The binder covers a patch of β-sheet and neighboring loops on an ACT domain-containing protein from Methanonatronarchaeia, a surface where aromatic and small nonpolar side chains lie among polar and charged ones. It is a 64-residue minibinder with two helices.

Target sequence: MKLVKQVSVFLKNQPGELARLFKEIDDGGIDVSAFEIAEAGDFGVIRLITPEPERLKQKLGASDYTVSEVRVISINSGDVSRASAILGRSDINIEYAYSACHIDGENRVIMKVDDPEAGLNAIKK

Starting binder: NKSSSESEKRKFERVMEEVMEMFKERLERLKETGGSKEAIEELERRAREVKEELEEQYEEVLSQ

Backbone model:
Amino acid sequence: MKLVKQVSVFLKNQPGELARLFKEIDDGGIDVSAFEIAEAGDFGVIRLITPEPERLKQKLGASDYTVSEVRVISINSGDVSRASAILGRSDINIEYAYSACHIDGENRVIMKVDDPEAGLNAIKK
Amino acid sequence: NKSSSESEKRKFERVMEEVMEMFKERLERLKETGGSKEAIEELERRAREVKEELEEQYEEVLSQ
């Protein structure tokens, strides 16, 4: 398990906006390993996991997207129950989580917690 | 419990907070990297418009 950088992108919930985003990513030659969409009314945040988070953020920023990096915890899916219990006992809130699949067959869960470094340290014990 | 509307309110709040933090971060970077006054003011205006729209839509969620 480890800390990784998620790239978050603000989008309006309009037809074609997600397709336009992924066309930009594809034009940059950047792979996306996982993504999730979080919606609030007419707006959303697209959460992206990539081998190249700095390159993705720079590409999208240059294309006038509002984009951020967020540190998240990546764990094997088999560790989710144990990790969740440890975080709960440590009073570390899990803000959201989503699944990610890897080409090499390893399934992962991405967790945003309120204190990523403390959360990772608690889980590693 | 059947508080699906409470769950939607919490989800809306989390995304709204995330969006506003993303704009704040973008604005801070623009200032740090020497963005023009015009570019800074335009980004501030965009952020205000998004905030106002989110708050308006959030009030609709609260009324359900």
């Amino acid at each position: 398990m480890k800390l990784v950088k998620q790239v978050s992108v603000f989008l309006k919930n309009q037809p074609g906006e997600l397709a336009r985003l992924f066309k930009e990513i594809d034009d940059g030659g950047i792979d996306v390993s996982a993504f999730e969409i979080a919606e609030a009314g007419d707006f959303g945040v697209i959460r992206l996991i990539t081998p190249e988070p700095e390159r993705l953020k720079q590409k999208l920023g240059a294309s006038d997207y509002t984009v951020s990096e967020v540190r998240v915890i990546s764990i094997n899916s088999g560790d989710v129950s144990r990790a969740s219990a440890i975080l709960g006992r440590s009073d570390i809130n899990i803000e959201y989580a989503y699944s990610a699949c890897h080409i090499d067959g390893e399934n992962r869960v991405i967790m945003k917690v309120d204190d990523p470094e403390a959360g990772l340290n608690a889980i590693k014990k | 419990n059947k508080s699906s509307s409470e769950s939607e309110k919490r989800k809306f709040e989390r995304v709204m907070e995330e969006v506003m933090e993303m704009f704040k971060e973008r604005l801070e970077r623009l200032k740090e990297t020497g963005g023009s006054k015009e570019a800074i003011e335009e980004l501030e205006r965009r952020a205000r418009e998004v905030k106002e729209e989110l708050e308006e839509q959030y009030e609709e969620v609260l009324s359900q």

All structures and binding outcomes here are computational estimates, and none has been measured. In each round, a script edits the incumbent, the best design so far, and the result is compared with it. Edits carry forward only when they make a new incumbent. Edited positions always belong to the binder.

Q: What does round 1 do with V to I at position 19 and K to N at position 24? The valine rests on target F10, and the lysine has no lasting contact.

A: The design is expected to be a stronger binder and becomes the incumbent. Binder I19 reaches target V45 as well as F10, while N24 stays off the target. The extra methylene probably fills nonpolar space, though the two edits are not tested separately.

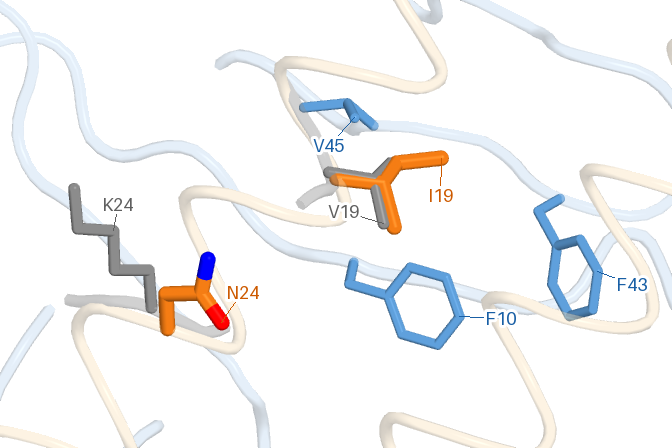
V to I at position 19 and K to N at position 24 near target F10, F43 and V45, with old side chains gray, new ones orange and target residues blue. Here and below, any dashes link polar atoms that lie close in one sampled model; the text counts only contacts that most of the models share.

Q: Round 2 makes R to D at position 26 and R to N at position 29. R26 forms a salt bridge with target D64 and both hydrogen-bonds to and lies against target T66; R29 sits near the like-charged target K57. What follows?

A: The modelled interaction gets weaker. Binder D26 holds T66 but loses the salt bridge, and N29 makes no regular contact. Binder R46 also loses target D64, and binder E25 loses target S68. Placing a carboxylate near the acidic D64 probably outweighs any relief of repulsion at position 29.

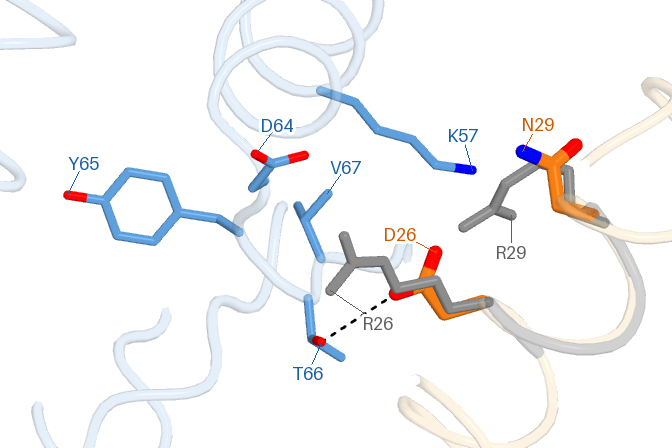
R to D at position 26 and R to N at position 29, with target K57, D64 and T66.

Q: How does round 3 fare with F to L at position 23 and R to K at position 26? The phenylalanine lies against target F10 and T66, and the arginine engages target D64 and T66.

A: It scores below the incumbent. Binder L23 touches the same partners, and K26 keeps the salt bridge, trading the T66 hydrogen bond for one to the D64 backbone. Binder R46 loses D64. Leucine may fill the space less well than a ring, but either edit could contribute.

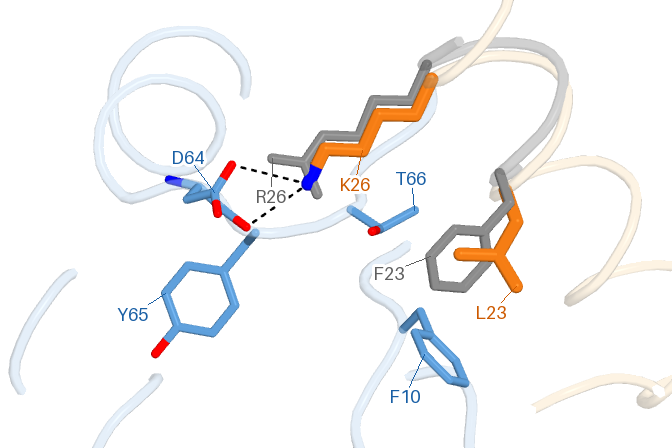
F to L at position 23 and R to K at position 26, with target F10, D64 and T66.

Q: Round 4 pairs E to K at position 25 with E to F at position 53. The first glutamate hydrogen-bonds to target S68, and the second leans on target F43. What is the effect?

A: The pair is predicted to destabilize the complex severely. The binder cannot be placed reliably, so no contacts explain the result. A positive charge near target K57, or a bulky ring beside target F43, might be responsible.

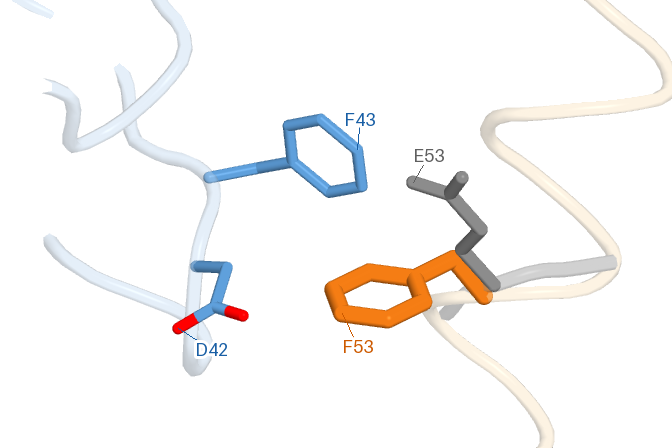
E to F at position 53, beside target D42 and F43.

Q: What if round 5 introduces two tyrosines, F to Y at position 12 and E to Y at position 25? The old residues contact target A40 and S68, respectively.

A: The change is computed to be unfavorable. Binder Y12 still covers A40, but Y25 only grazes target K57, V67 and S68. Losing the hydrogen bond to S68 is a plausible cost, although the added hydroxyl at position 12 may also matter.

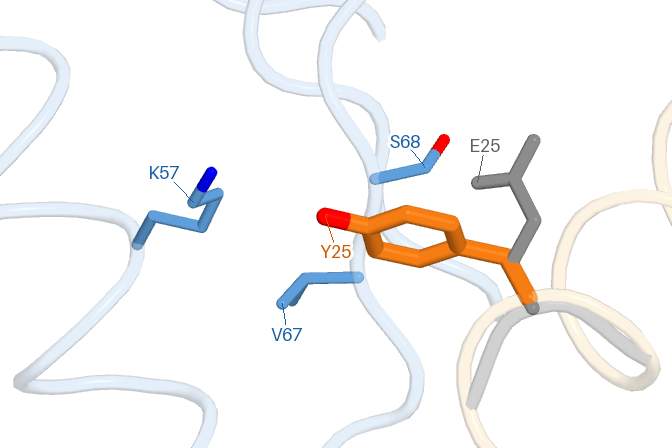
E to Y at position 25, with target K57, V67 and S68.

Q: And two isoleucines? Round 6 makes E to I at position 25, replacing the partner of target S68, and L to I at position 54, where the leucine meets target F43.

A: A weaker binder is expected. Binder I54 stays on F43, but I25 has no persistent partner. A new salt bridge from binder E53 to target K12 does not compensate. Isoleucine cannot supply the hydrogen bond to S68, and its branching near the backbone suits a helix less well than leucine's shape.

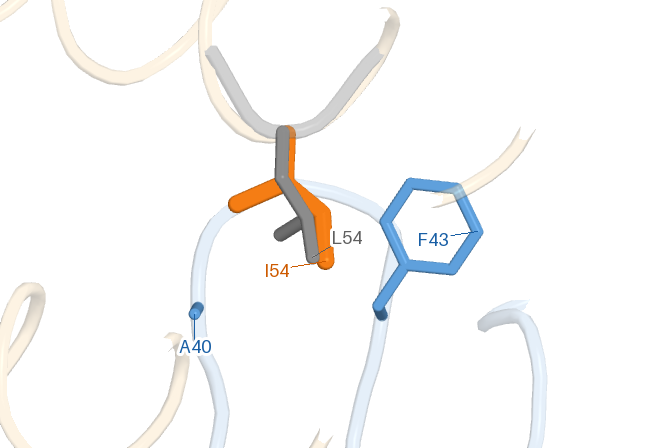
L to I at position 54, with target A40 and F43.

Q: Round 7 combines N to S at position 1, which has no stable contact, with F to L at position 23, whose ring touches target F10 and T66. How does it compare?

A: This design scores below the incumbent. Binder S1 remains uninvolved and L23 keeps both partners. Nearby packing shifts, and binder R46 loses target D64, as in round 3. The shared leucine is the likelier cause, suggesting that the ring helps seat the helices.

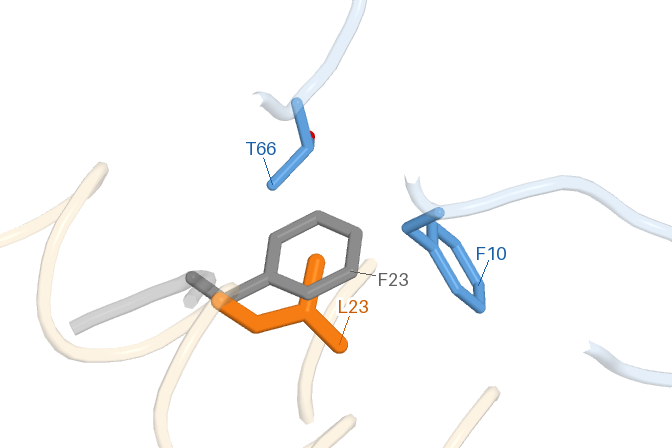
F to L at position 23, with target F10 and T66.

Q: What comes of round 8, with I to T at position 19, F to M at position 23 and R to N at position 26? Between them, the old residues cover target F10, V45, T66 and D64.

A: The modelled interaction gets much weaker, and no dependable binding arrangement emerges. Removing nonpolar bulk, an aromatic ring and a positive charge together probably strips away too much, but the blame cannot be divided.

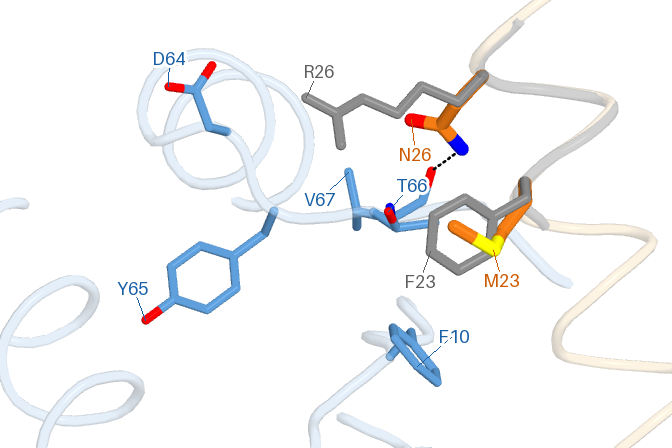
F to M at position 23 and R to N at position 26, with target F10, D64 and T66.

Q: Round 9 makes F to Y at position 12, M to H at position 22 and Q to L at position 57. F12 touches target A40, M22 spreads across the target sheet around F10 and V45, and binder Q57 hydrogen-bonds to target D42. What happens?

A: These edits are computed to be highly unfavorable, leaving the binder's position uncertain. Histidine is more polar and rigid than methionine, and leucine's side chain cannot hydrogen-bond. Both are plausible costs, though neither is isolated.

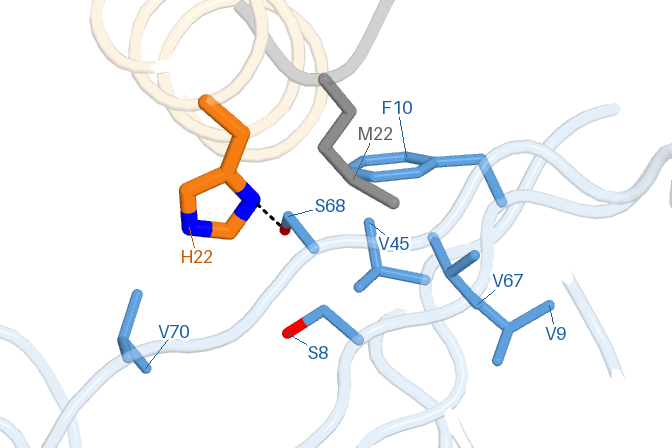
M to H at position 22, among target S8, V9, F10 and V45.

Q: Round 10 tries F to Y at position 12, over target A40, with E to Q at position 18, where the glutamate touches target V45 and forms a salt bridge with target R47. Where does it land?

A: It is predicted to destabilize the complex. Binder Y12 keeps A40, and Q18 stays on V45 while hydrogen-bonding to target S8 and R47. Binder E25 loses target S68. Neutral hydrogen bonds may be a poor substitute for the charge pair, though the tyrosine could share the blame.

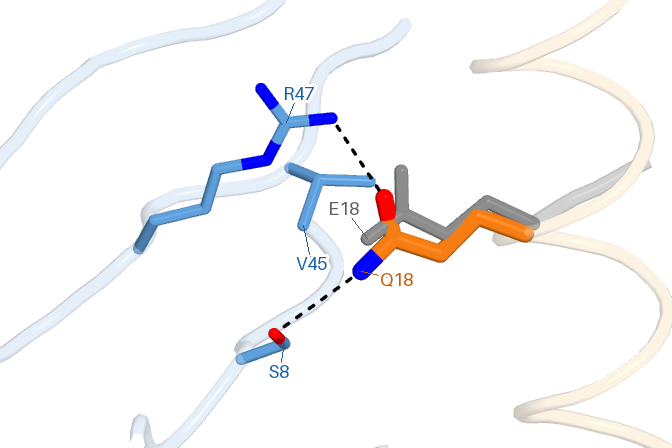
E to Q at position 18, with target S8, V45 and R47.

Q: What about F to I at position 12, E to Q at position 25 and E to F at position 53 in round 11? The original side chains meet target A40, S68 and F43, in that order.

A: The design scores far below the incumbent, with no trustworthy placement from which to read contacts. Phenylalanine at position 53 is shared with round 4, which makes it a suspect, but both rounds also remove binder E25.

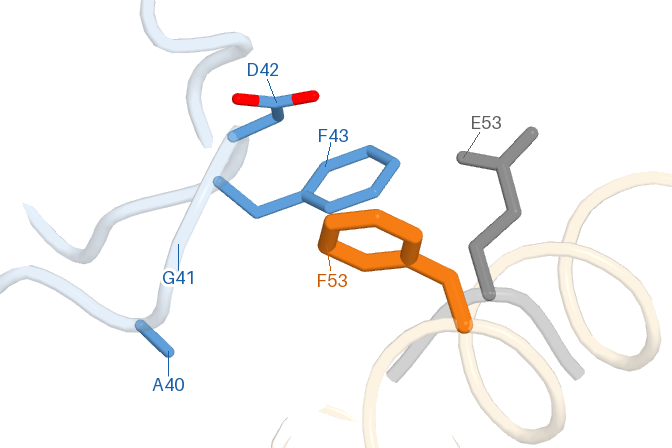
E to F at position 53, with target A40, G41, D42 and F43.

Q: Both arginines that form salt bridges with target D64 change in round 12: R to Q at position 26, which also holds target T66, and R to K at position 46. What results?

A: The modelled interaction weakens. Binder Q26 preserves the T66 contacts, but neither it nor the shorter K46 pairs with D64, and binder E25 loses target S68. Leaving the aspartate without a positive partner is the likely cost.

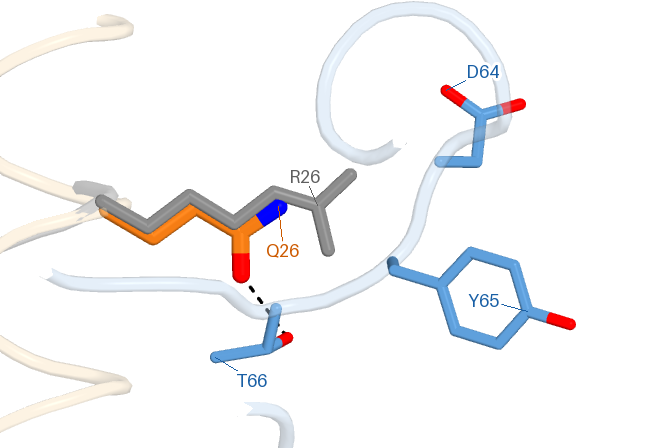
R to Q at position 26, with target D64, Y65 and T66.

Q: Round 13 makes K to H at position 11, R to N at position 29 and V to L at position 61. None of the old residues holds the target, though R29 lies near target K57. What is the outcome?

A: The trio is predicted to stabilize the complex, giving a new incumbent. Binder H11 hydrogen-bonds to the backbone of target E39, a residue that binder V15 stops touching. N29 and L61 have no lasting contacts. The new bond and reduced charge repulsion may both help; if so, aspartate at position 26 masks the asparagine's benefit in round 2.

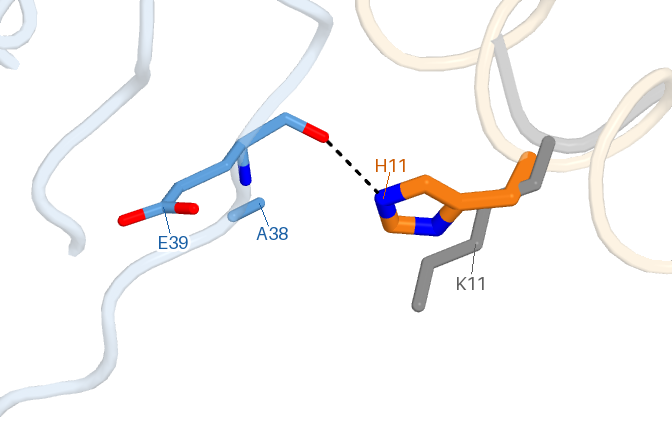
K to H at position 11, beside target A38 and E39.

Q: How does round 14 go, with R to A at position 14 and K to R at position 51? The arginine only brushes target E95, and the lysine has no regular partner.

A: The score is essentially unchanged, and the incumbent stays. Neither new residue engages the target, which suggests that these positions contribute little to the interface.

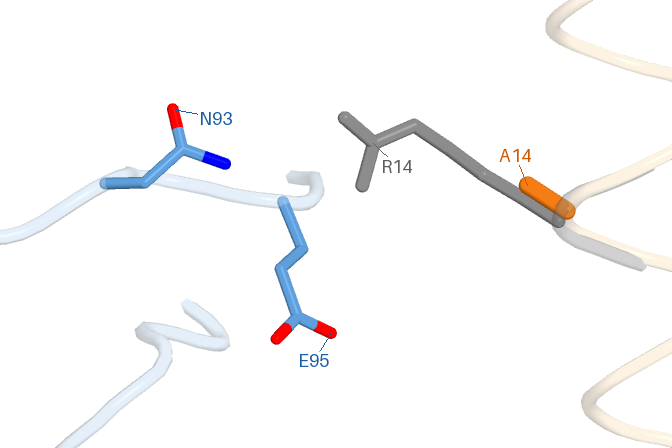
R to A at position 14, near target N93 and E95.

Q: Round 15 brings M to I at position 22 and T to A at position 33. The methionine lies across target S8, V9, F10, V45 and T66, while the threonine is off the interface. What changes?

A: This variant is expected to be a weaker binder. Binder I22 leaves target V9 and F10 for V67 and S68, and A33 makes no contact. Binder R26 loses its bonds to target D64 and T66, and binder E25 its bond to target S68; both find backbone partners instead. The shorter, branched isoleucine seems to reseat the helix.

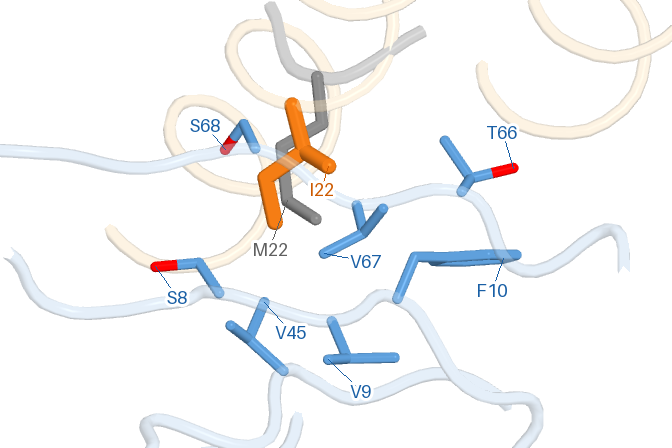
M to I at position 22, over target S8, F10, V45 and T66.

Q: What if round 16 joins M to I at position 22 with F to L at position 23? Both old residues touch target F10 and T66.

A: The combination is computed to be strongly unfavorable. Binder I22 again leaves F10, although L23 stays on it. Binder E25 and R46 lose target S68 and D64, and new contacts elsewhere do not make up for it. Altering adjacent side chains over F10 probably compounds the poor fit.

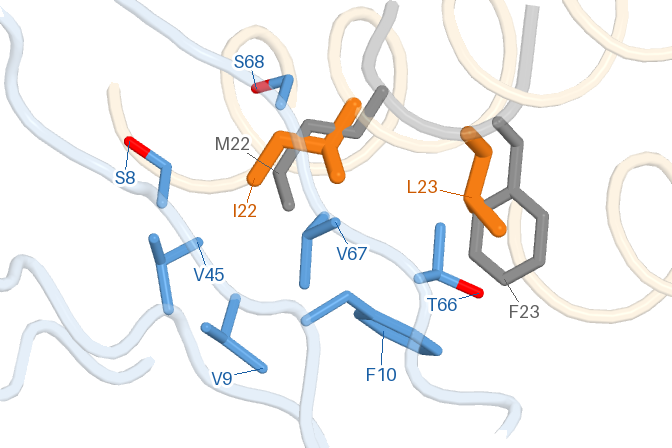
M to I at position 22 and F to L at position 23, with target F10, V45 and T66.

Q: Round 17 makes R to K at position 26, the partner of target D64 and T66, and E to R at position 53, which rests on target F43. How does it do?

A: It scores about level with the incumbent and is not adopted. Binder K26 retains the salt bridge and T66 contacts and adds a hydrogen bond to the D64 backbone. Binder R53 stays on F43 and pairs with target D42. Lysine appears tolerable, pointing to the leucine in round 3, unless R53 is offsetting a loss.

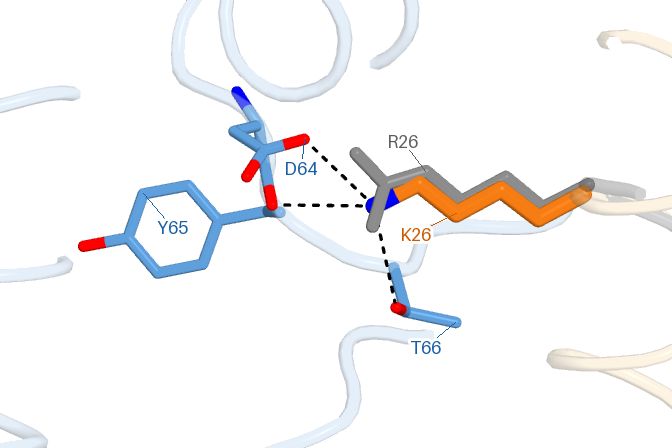
R to K at position 26, with target D64, Y65 and T66.

Q: What does round 18 yield with F to I at position 23 and R to G at position 46? The ring sits on target F10 and T66, and the arginine pairs with target D64.

A: The modelled interaction gets weaker. Binder I23 hardly reaches either partner, and G46 contacts nothing on the target. Lost packing, the missing salt bridge and glycine's tendency to loosen a helix could all contribute.

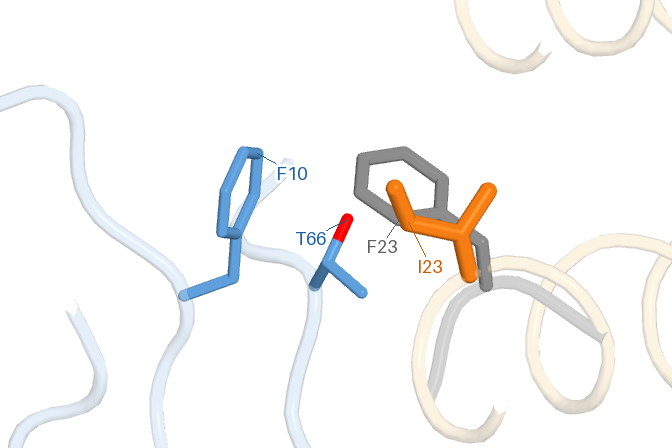
F to I at position 23, with target F10 and T66.

The best design overall comes from round 13. It carries V to I at position 19 and K to N at position 24 from round 1, plus K to H at position 11, R to N at position 29 and V to L at position 61. It scores far above the start, with a confidently predicted interface.

Final binder: NKSSSESEKRHFERVMEEIMEMFNERLENLKETGGSKEAIEELERRAREVKEELEEQYEELLSQ

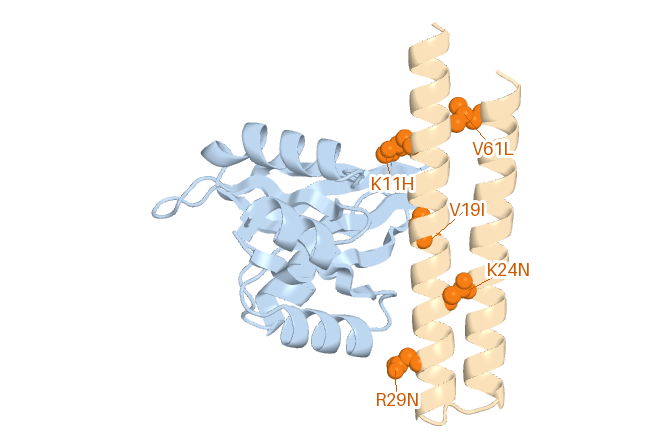
The whole final complex, with the target pale blue, the binder pale orange and side chains that differ from the start as orange spheres.

At the center of this site, the predictions favor close nonpolar packing around target F10 and V45: isoleucine at binder position 19, flexible methionine at 22 and phenylalanine at 23. Binder F12 and V15 cover target A40, while V50, E53 and L54 meet target F43.

Around the rim, they favor complementary polar groups. Binder E18 pairs with target R47, and binder E25 engages target S68 and K57. Target D64 suits positive side chains: arginine at binder position 46, and arginine or perhaps lysine at 26. Binder Q57 hydrogen-bonds to target D42 and binder H11 to the backbone of target E39, with a neutral residue at binder position 29.

The predictions argue against smaller or branched replacements at binder positions 22 and 23, removing the glutamates at 18 and 25, losing the positive charges near target D64, and probably phenylalanine at binder position 53. Because every round combines edits, these preferences for individual positions remain inferences.